Designing a nanobody against a molybdopterin synthase sulfur carrier subunit

The nanobody covers a patch where a strand and a helix of the target lie together, with nonpolar side chains between them and charged ones around the rim. The target is the molybdopterin synthase sulfur carrier subunit from an unclassified Candidatus Bathyarchaeota, possibly a single domain of it.

Target sequence: MKTKARYFAAVREITGKQEETFEVPDKTTVKDLLLILSDKYGQSLRDYIFISGAEEPVSHLNFLLDGNNVSLMNGMKTALYEGCTFAIIPPVGGGSAE

Starting nanobody: QVQLVESGGGPVEAGGSLRLSCAASGRTSRITLMAWFRQAPGKEREFLSVLWKAINETSIADSVKGRFTMSRDPAKITVYLQMNGLKPEDTAVYYCAANTGRTGDITSDEDYYDDWGQGTQVTVSS

Predicted structure:
Amino acid sequence: MKTKARYFAAVREITGKQEETFEVPDKTTVKDLLLILSDKYGQSLRDYIFISGAEEPVSHLNFLLDGNNVSLMNGMKTALYEGCTFAIIPPVGGGSAE
Amino acid sequence: QVQLVESGGGPVEAGGSLRLSCAASGRTSRITLMAWFRQAPGKEREFLSVLWKAINETSIADSVKGRFTMSRDPAKITVYLQMNGLKPEDTAVYYCAANTGRTGDITSDEDYYDDWGQGTQVTVSS
């Protein structure tokens, strides 16, 4: 299935992109997508998103699926769907370059 | 660069099975996708399967679903294609391919893959 990711603040700097379209397996979860992106962009993104030595994201990041915070859905187990837009939103102050 | 070496091809009788292997070497940490393709004489290269390394998930083409299965060695960058119920129309050169950091729109497109093996011949006799 095809999905879109949008990158803000430090995540935009690490990826070098504002947004990206990509294909993922059917039934891909938010956690799966974070692992795929971390594999693509390497240690810099992995260290920014995940708790050191774990596959659990740091608590201060917000993850949105079509504008909805996944913490109000199934969290990291929230399934993506065809044509959705996923966003990684750092906390206020992380984007001070604006 | 990534180097890919296929093995396990050869002659097989119809209804038989083969397991192909693809060993990756070189800058393997940059691999994000690995795929199997095949090319029969006089035909275009056909997509068979793809693996997302980060999540160890695969997708298989409808034409071989139920007969072919892709898997990975968990300890290294080696992928396998298990082929069951082989038919004469499965006769082809089988290729392993890798993508290094381009999770793009179409994983079944051969132009998406940067590194290719030399191929291994599979010949299915009736």
């Amino acid at each position: 299935m095809k999905t879109k990711a949008r990158y803000f603040a430090a995540v935009r700097e690490i990826t070098g992109k504002q947004e990206e379209t990509f294909e993922v397996p059917d039934k891909t979860t938010v956690k799966d997508l974070l692992l795929i992106l971390s594999d693509k962009y390497g240690q810099s993104l992995r260290d920014y998103i995940f708790i050191s030595g774990a596959e659990e994201p740091v608590s201060h990041l917000n993850f949105l699926l079509d504008g909805n915070n996944v913490s109000l859905m199934n969290g990291m187990k929230t399934a993506l769907y065809e044509g959705c837009t996923f966003a990684i939103i750092p906390p206020v102050g992380g984007g001070s370059a604006e | 660069q990534v180097q890919l070496v296929e093995s396990g091809g050869g002659p097989v009788e119809a209804g038989g099975s083969l397991r192909l292997s693809c060993a990756a070497s070189g800058r393997t940490s940059r691999i994000t996708l690995m795929a199997w393709f095949r090319q029969a004489p006089g035909k275009e290269r056909e997509f068979l399967s793809v693996l997302w390394k980060a999540i160890n998930e695969t997708s298989i083409a409808d034409s071989v679903k139920g007969r072919f299965t892709m898997s990975r060695d968990p300890a290294k960058i080696t992928v396998y294609l298990q082929m069951n119920g082989l038919k004469p129309e499965d006769t082809a050169v089988y290729y392993c391919a890798a993508n290094t950091g381009r999770t793009g729109d179409i994983t079944s497109d051969e132009d998406y893959y940067d590194d290719w093996g030399q191929g291994t011949q599979v010949t299915v006799s009736s």

At the start, the binder's CDR2 loop sets Trp52, Ala54 and Ile55 against a surface that includes target Pro25, Leu35 and Ile36. CDR1 meets target Asp39, while CDR3 reaches target Glu23 and Lys40. Numbering is sequential along each chain, not by an antibody scheme.

All structures and effects here come from computation, not experiment. Every substitution is in the binder, and each mutant is made from and compared with the current lead, initially the starting nanobody.

Problem: What happens with Ile31Val in CDR1, Trp52Asp in CDR2, and Thr103Lys and Ile106Ser in CDR3?

Solution: The set is predicted to be very harmful, and the mutant cannot be placed reliably. Trp52 had rested against target Glu23, Val24, Pro25 and Ile36 and hydrogen-bonded to the Glu23 backbone. Losing that ring is a plausible cause, though the other substitutions may contribute.

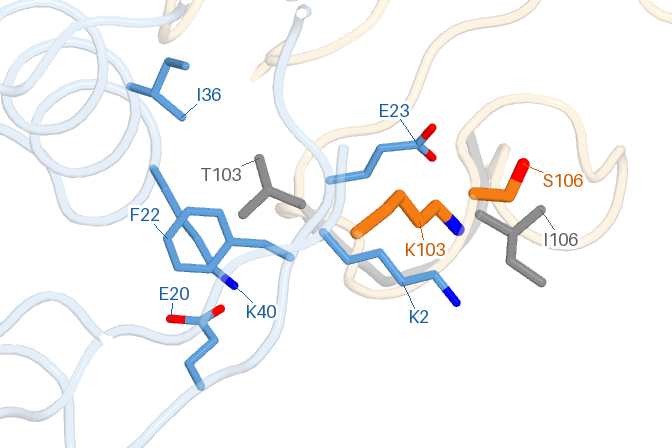
Thr103Lys and Ile106Ser overlaid on the earlier pose near target Glu23 and Lys40, with old side chains gray, new ones orange and target residues blue. These views use one predicted model apiece and draw its polar contacts as dashes; only those that persist from model to model count as bonds in the text.

Problem: What does Ala54Leu do in CDR2?

Solution: It is predicted to be severely harmful. Alanine fits against target Leu35, Ile36 and Asp39, whereas leucine yields no dependable complex, suggesting there is little spare room.

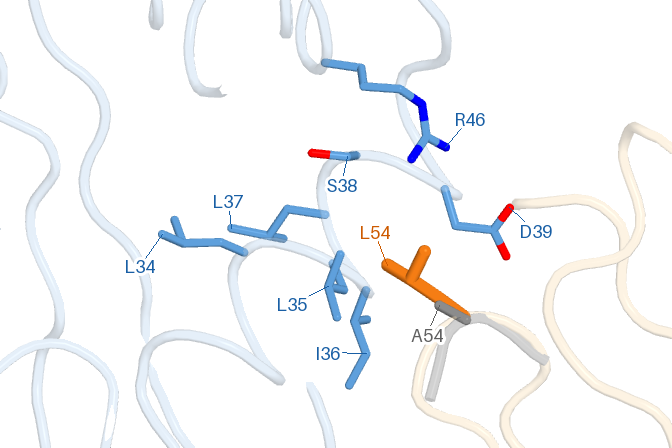
Ala54Leu overlaid on the earlier pose beside target Leu35, Ile36 and Asp39.

Problem: How does Asp105Ser in CDR3 fare?

Solution: It is predicted to be harmless but no improvement, and is not kept. Aspartate only grazes the target strand, while serine hydrogen-bonds to target Glu20 and Lys40, touches Phe22 and pairs backbones with Glu23. Extra contacts do not guarantee a better design.

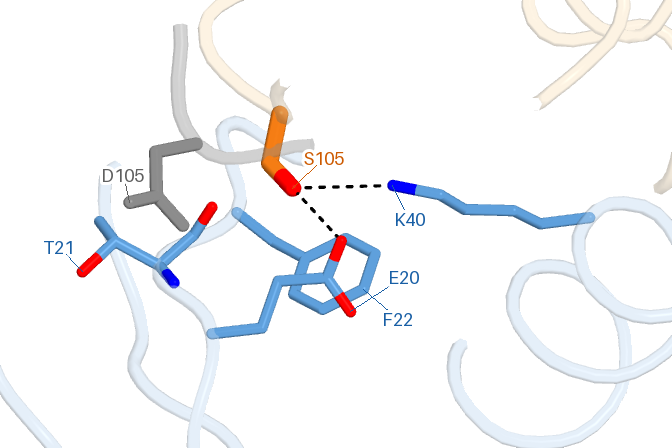
Asp105Ser near target Glu20, Phe22 and Lys40, with the old binder overlaid on the new pose.

Problem: What about Thr32Ser in CDR1 with Gly101Asn in CDR3?

Solution: The pair is predicted to be harmful. Serine keeps only a trace of threonine's contact with target Asp39, asparagine merely brushes Asp39 and Lys40, and binder Ala54 loses target Ile36. Looser packing on the helix may be responsible.

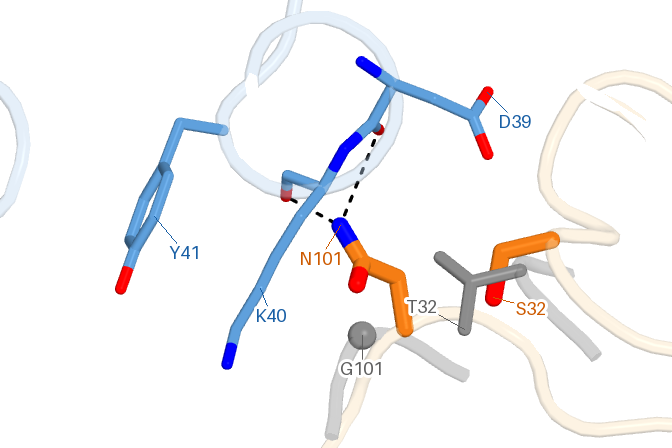
Thr32Ser and Gly101Asn beside target Asp39, Lys40 and Tyr41.

Problem: What follows from Lys53Tyr in CDR2?

Solution: A harmful effect is predicted. Lysine forms a salt bridge with target Asp39, and the uncharged tyrosine finds no lasting contact to replace it.

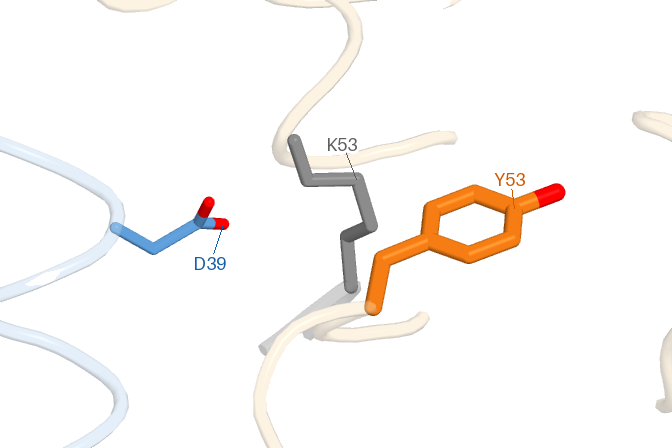
Lys53Tyr beside target Asp39.

Problem: How do Thr32His in CDR1 and Ile106Leu in CDR3 act together?

Solution: They are predicted to be helpful, and this mutant becomes the current lead. Histidine lies against target Lys40, where threonine met Asp39. Leucine reaches target Lys2, where isoleucine skimmed Glu23, and binder Asp105 gains contact with target Thr21. Either substitution, or both, may improve the fit.

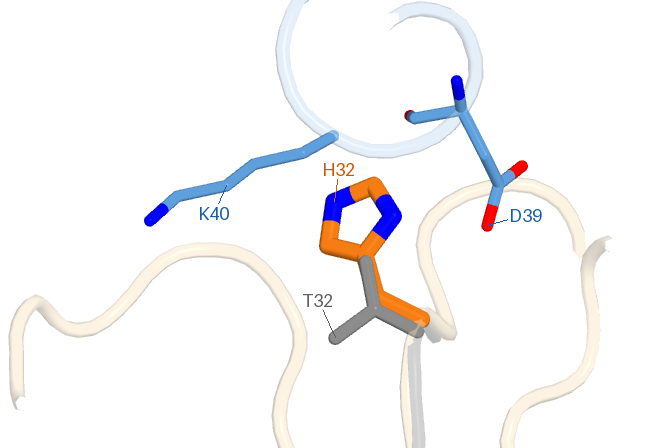
Thr32His beside target Asp39 and Lys40.

Problem: What is the effect of Lys53Arg with Glu57Asp in CDR2?

Solution: The combination is predicted to be harmful. Binder position 57 still touches target Pro25, but Arg53 does not keep the salt bridge to target Asp39. Both charges are preserved, so side-chain geometry probably matters too.

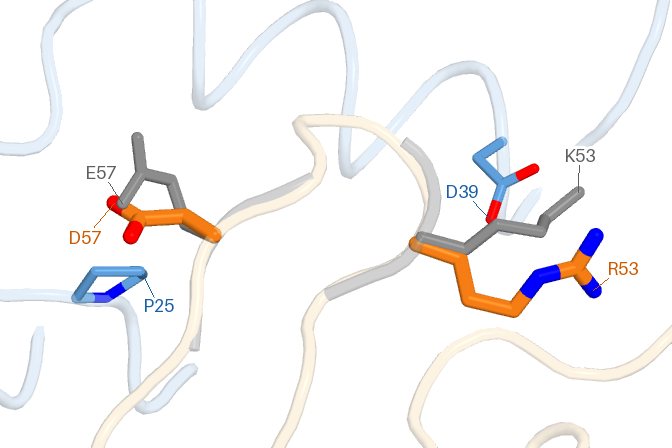
Glu57Asp and Lys53Arg near target Pro25 and Asp39.

Problem: What comes of Ile55Asn in CDR2 with Asp105Asn, Leu106Ile and Ser108Asn in CDR3?

Solution: These are predicted to be very harmful, leaving no trustworthy placement. Ile55 had nestled among target Pro25, Asp32, Leu35 and Ile36, while binder Asp105 and Leu106 touched target Thr21 and Lys2. A polar amide may suit the largely nonpolar site of Ile55 poorly, but this mutant does not isolate it.

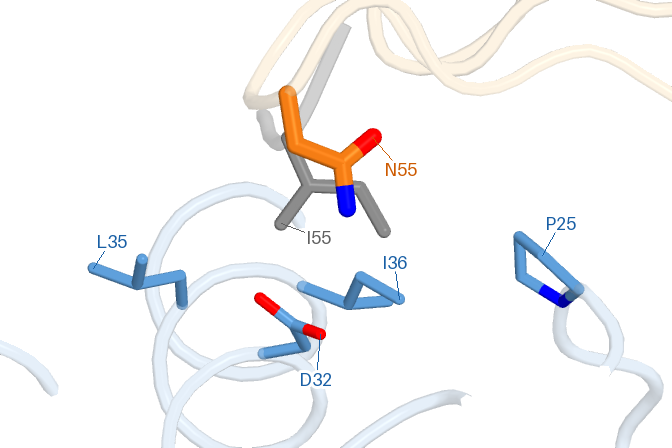
Ile55Asn overlaid on the earlier pose among target Pro25, Asp32, Leu35 and Ile36.

Problem: What does Thr103Ser do in CDR3?

Solution: The prediction is neutral, so threonine stays. Both residues only graze target Lys17, so the methyl group seems to contribute little.

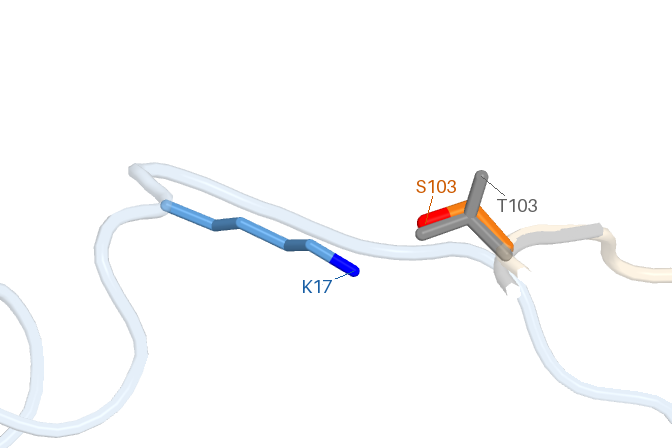
Thr103Ser near target Lys17.

Problem: What does Thr103Glu do at the same position?

Solution: It is predicted to be helpful and is carried forward. A faint contact gives way to salt bridges with target Lys17 and Lys40. Glutamate's reach and charge appear to outweigh repulsion from nearby target Glu20.

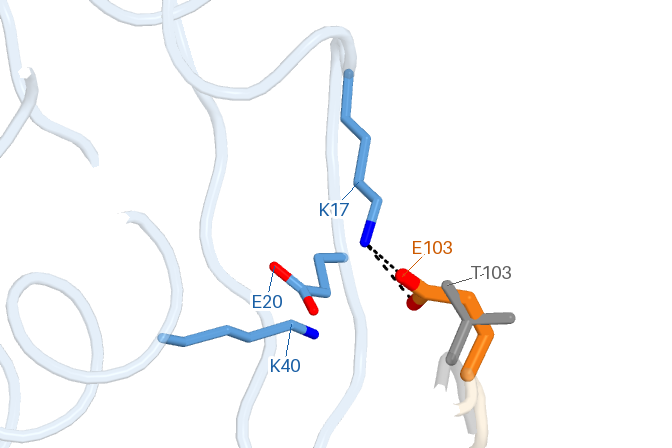
Thr103Glu among target Lys17, Glu20 and Lys40.

Problem: How does Ile55Ala in CDR2 fare?

Solution: A strongly harmful effect is predicted, with no reliable arrangement of the complex. Alanine is probably too small to fill the space among target Pro25, Asp32, Leu35 and Ile36. A need for nonpolar bulk would also fit the mutant containing Ile55Asn.

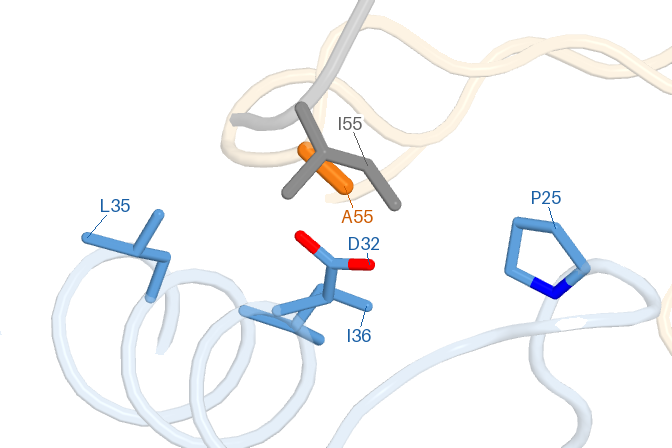
Ile55Ala among target Pro25, Asp32, Leu35 and Ile36.

Problem: What happens with Asp105Asn in CDR3?

Solution: It is predicted to be harmless, without benefit, and the current lead stands. Contact with target Thr21 survives, but the salt bridge to Lys2 and the backbone bond to Glu23 go, and binder Leu106 leaves target Lys2. The contacts do not explain why this costs so little.

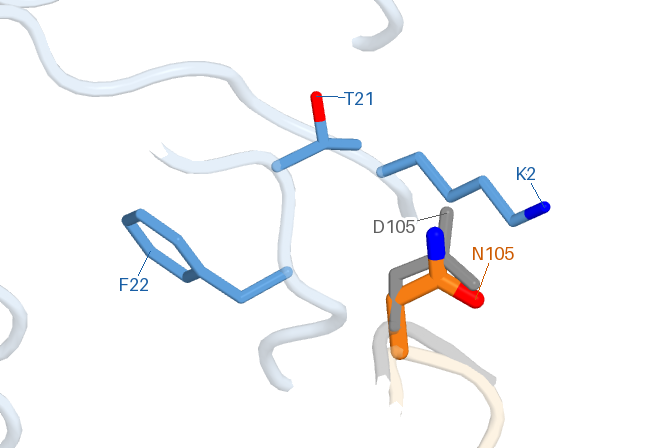
Asp105Asn near target Lys2, Thr21 and Phe22.

Problem: What about Glu57Arg in CDR2 with Gly101Ser, Asp105Gly and Tyr112Glu in CDR3?

Solution: Together they are predicted to be helpful, and all enter the current lead. Arg57 still touches target Pro25 and adds a salt bridge to Asp32 and a hydrogen bond to the Asp26 backbone. Gly105 gives up target Lys2 and Thr21 but keeps the backbone pairing with Glu23. Ser101 brushes target Lys40, and position 112 still has no stable contact.

Binder Arg102 gains hydrogen bonds to target Lys17, Lys40 and Tyr41, while binder Glu103 loses both its bridge to target Lys40 and its closeness to Glu20. A positive charge at 57 plausibly suits its acidic neighbors, but the credit belongs to the set.

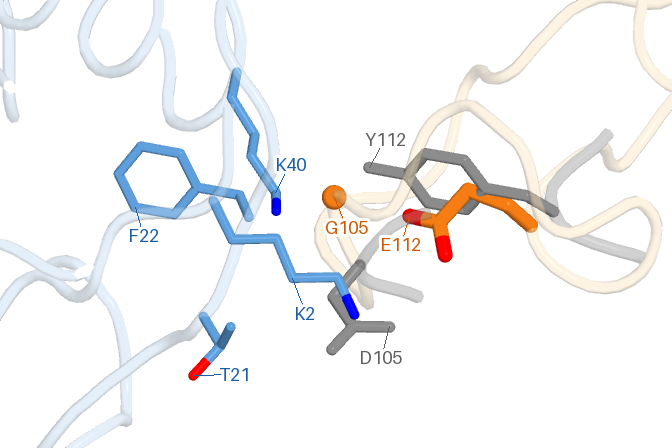
Asp105Gly and Tyr112Glu, shown with target Lys2, Thr21, Phe22 and Lys40.

Problem: What follows from Arg102Asp in CDR3?

Solution: This is predicted to be very harmful. The residue's own backbone still bonds to target Lys17 and Lys40, but arginine's hydrogen bonds to the Lys40 and Tyr41 backbone vanish, as does its packing against Tyr41. Binder His32, Gly104 and Gly105 also lose hydrogen bonds, suggesting that the long, hydrogen-donating side chain steadies its surroundings.

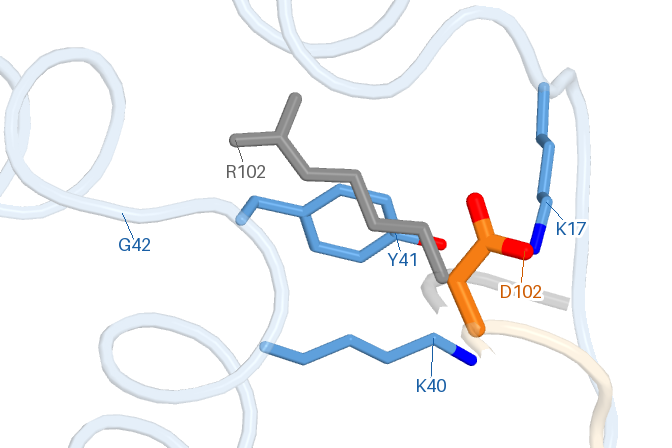
Arg102Asp near target Lys17, Lys40 and Tyr41.

Problem: What is the effect of Thr107Gln in CDR3?

Solution: The substitution is predicted to be severely harmful. Glutamine, like threonine, hydrogen-bonds to target Glu23, but binder Glu103, Gly104 and Gly105 lose their links to target Lys17, Lys40 and Glu23, respectively. The longer side chain may displace the loop.

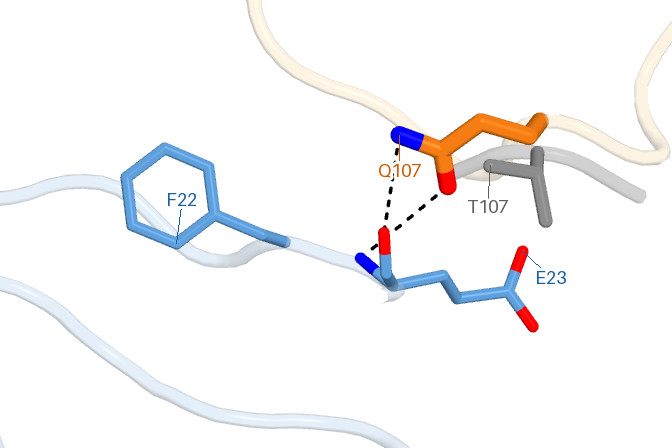
Thr107Gln beside target Phe22 and Glu23.

Problem: How does Gly105Val in CDR3 fare?

Solution: It is predicted to be harmful. Valine keeps the backbone bond to target Glu23 and adds packing against Thr21 and Phe22, so the contacts offer no explanation. Since serine and asparagine matched aspartate in earlier leads, valine's branched shape may be the difficulty.

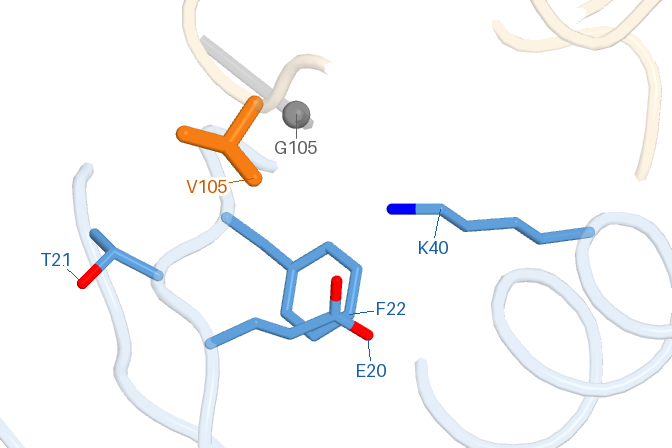
Gly105Val near target Glu20, Thr21 and Phe22.

Problem: What does Leu33Thr do in CDR1?

Solution: A helpful effect is predicted, and the mutant becomes the current lead. Neither residue holds a contact with the target, so the benefit is probably indirect. Binder Ser108 gains a hydrogen bond to target Glu23, binder Ala54 shifts from target Ile36 to Leu35, and binder His32 trades hydrogen bonds with target Asp39 for packing.

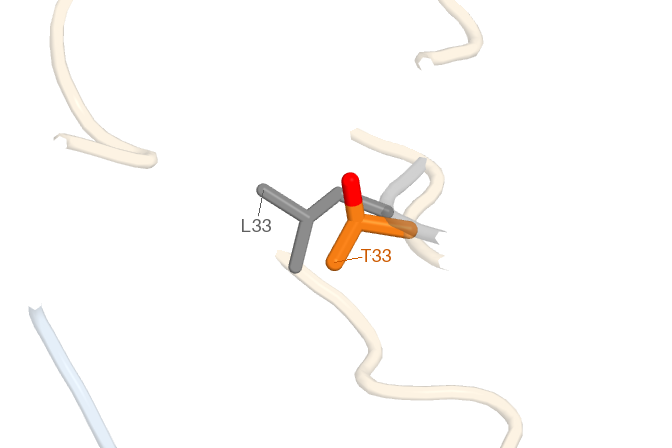
Leu33Thr, with no target residue close enough to draw.

Problem: How do His32Asn in CDR1 and Arg102Lys in CDR3 act together?

Solution: They are predicted to be harmful. Asparagine only skims target Asp39 and Lys40, where histidine sat firmly. Lysine still lies against target Tyr41 but lacks arginine's bond to its backbone, although it gains a backbone bond to Lys40. Binder Ala54 also loses target Leu35. Either substitution could be responsible.

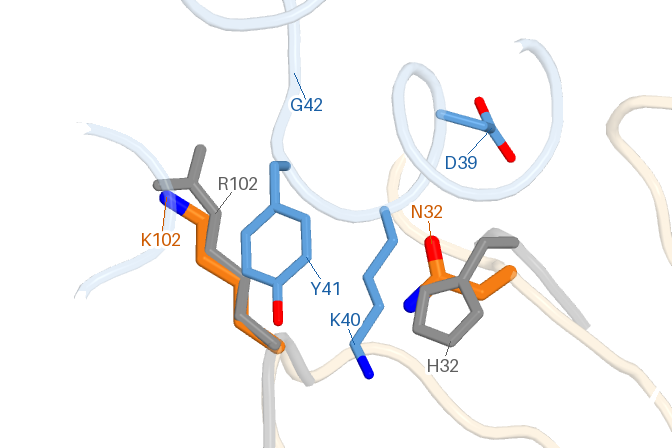
Arg102Lys and His32Asn near target Asp39, Lys40 and Tyr41.

The best design overall is the lead that gained Leu33Thr. It also carries Thr32His, Glu57Arg, Gly101Ser, Thr103Glu, Asp105Gly, Ile106Leu and Tyr112Glu. It is predicted to be far better than the start, with a confidently modelled interface.

Final nanobody: QVQLVESGGGPVEAGGSLRLSCAASGRTSRIHTMAWFRQAPGKEREFLSVLWKAINRTSIADSVKGRFTMSRDPAKITVYLQMNGLKPEDTAVYYCAANTSREGGLTSDEDEYDDWGQGTQVTVSS

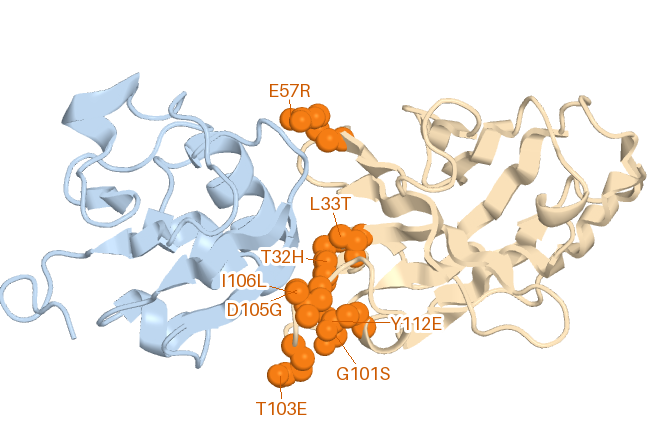
The final complex, with the target pale blue, the binder pale orange and side chains that differ from the start as orange spheres.

Against this target, the predictions favor a nonpolar CDR2 core: a broad ring at Trp52, a small side chain at Ala54 and hydrophobic bulk at Ile55. Beside it, they favor Lys53 facing target Asp39 and, as part of a combined change, Arg57 facing target Asp32. In CDR1, the preferred design sets His32 against target Asp39 and Lys40, with threonine at 33.

In CDR3, they favor Arg102 reaching the backbone of target Tyr41, and compact Gly105 and Thr107 bonding to target Glu23. Glutamate at 103 helps when introduced, though its salt bridges do not persist in the final model. The predictions argue against leucine at 54, shrinking Ile55, replacing Lys53 with tyrosine, an acid at 102, valine at 105 and glutamine at 107, even where the new side chain adds contacts of its own.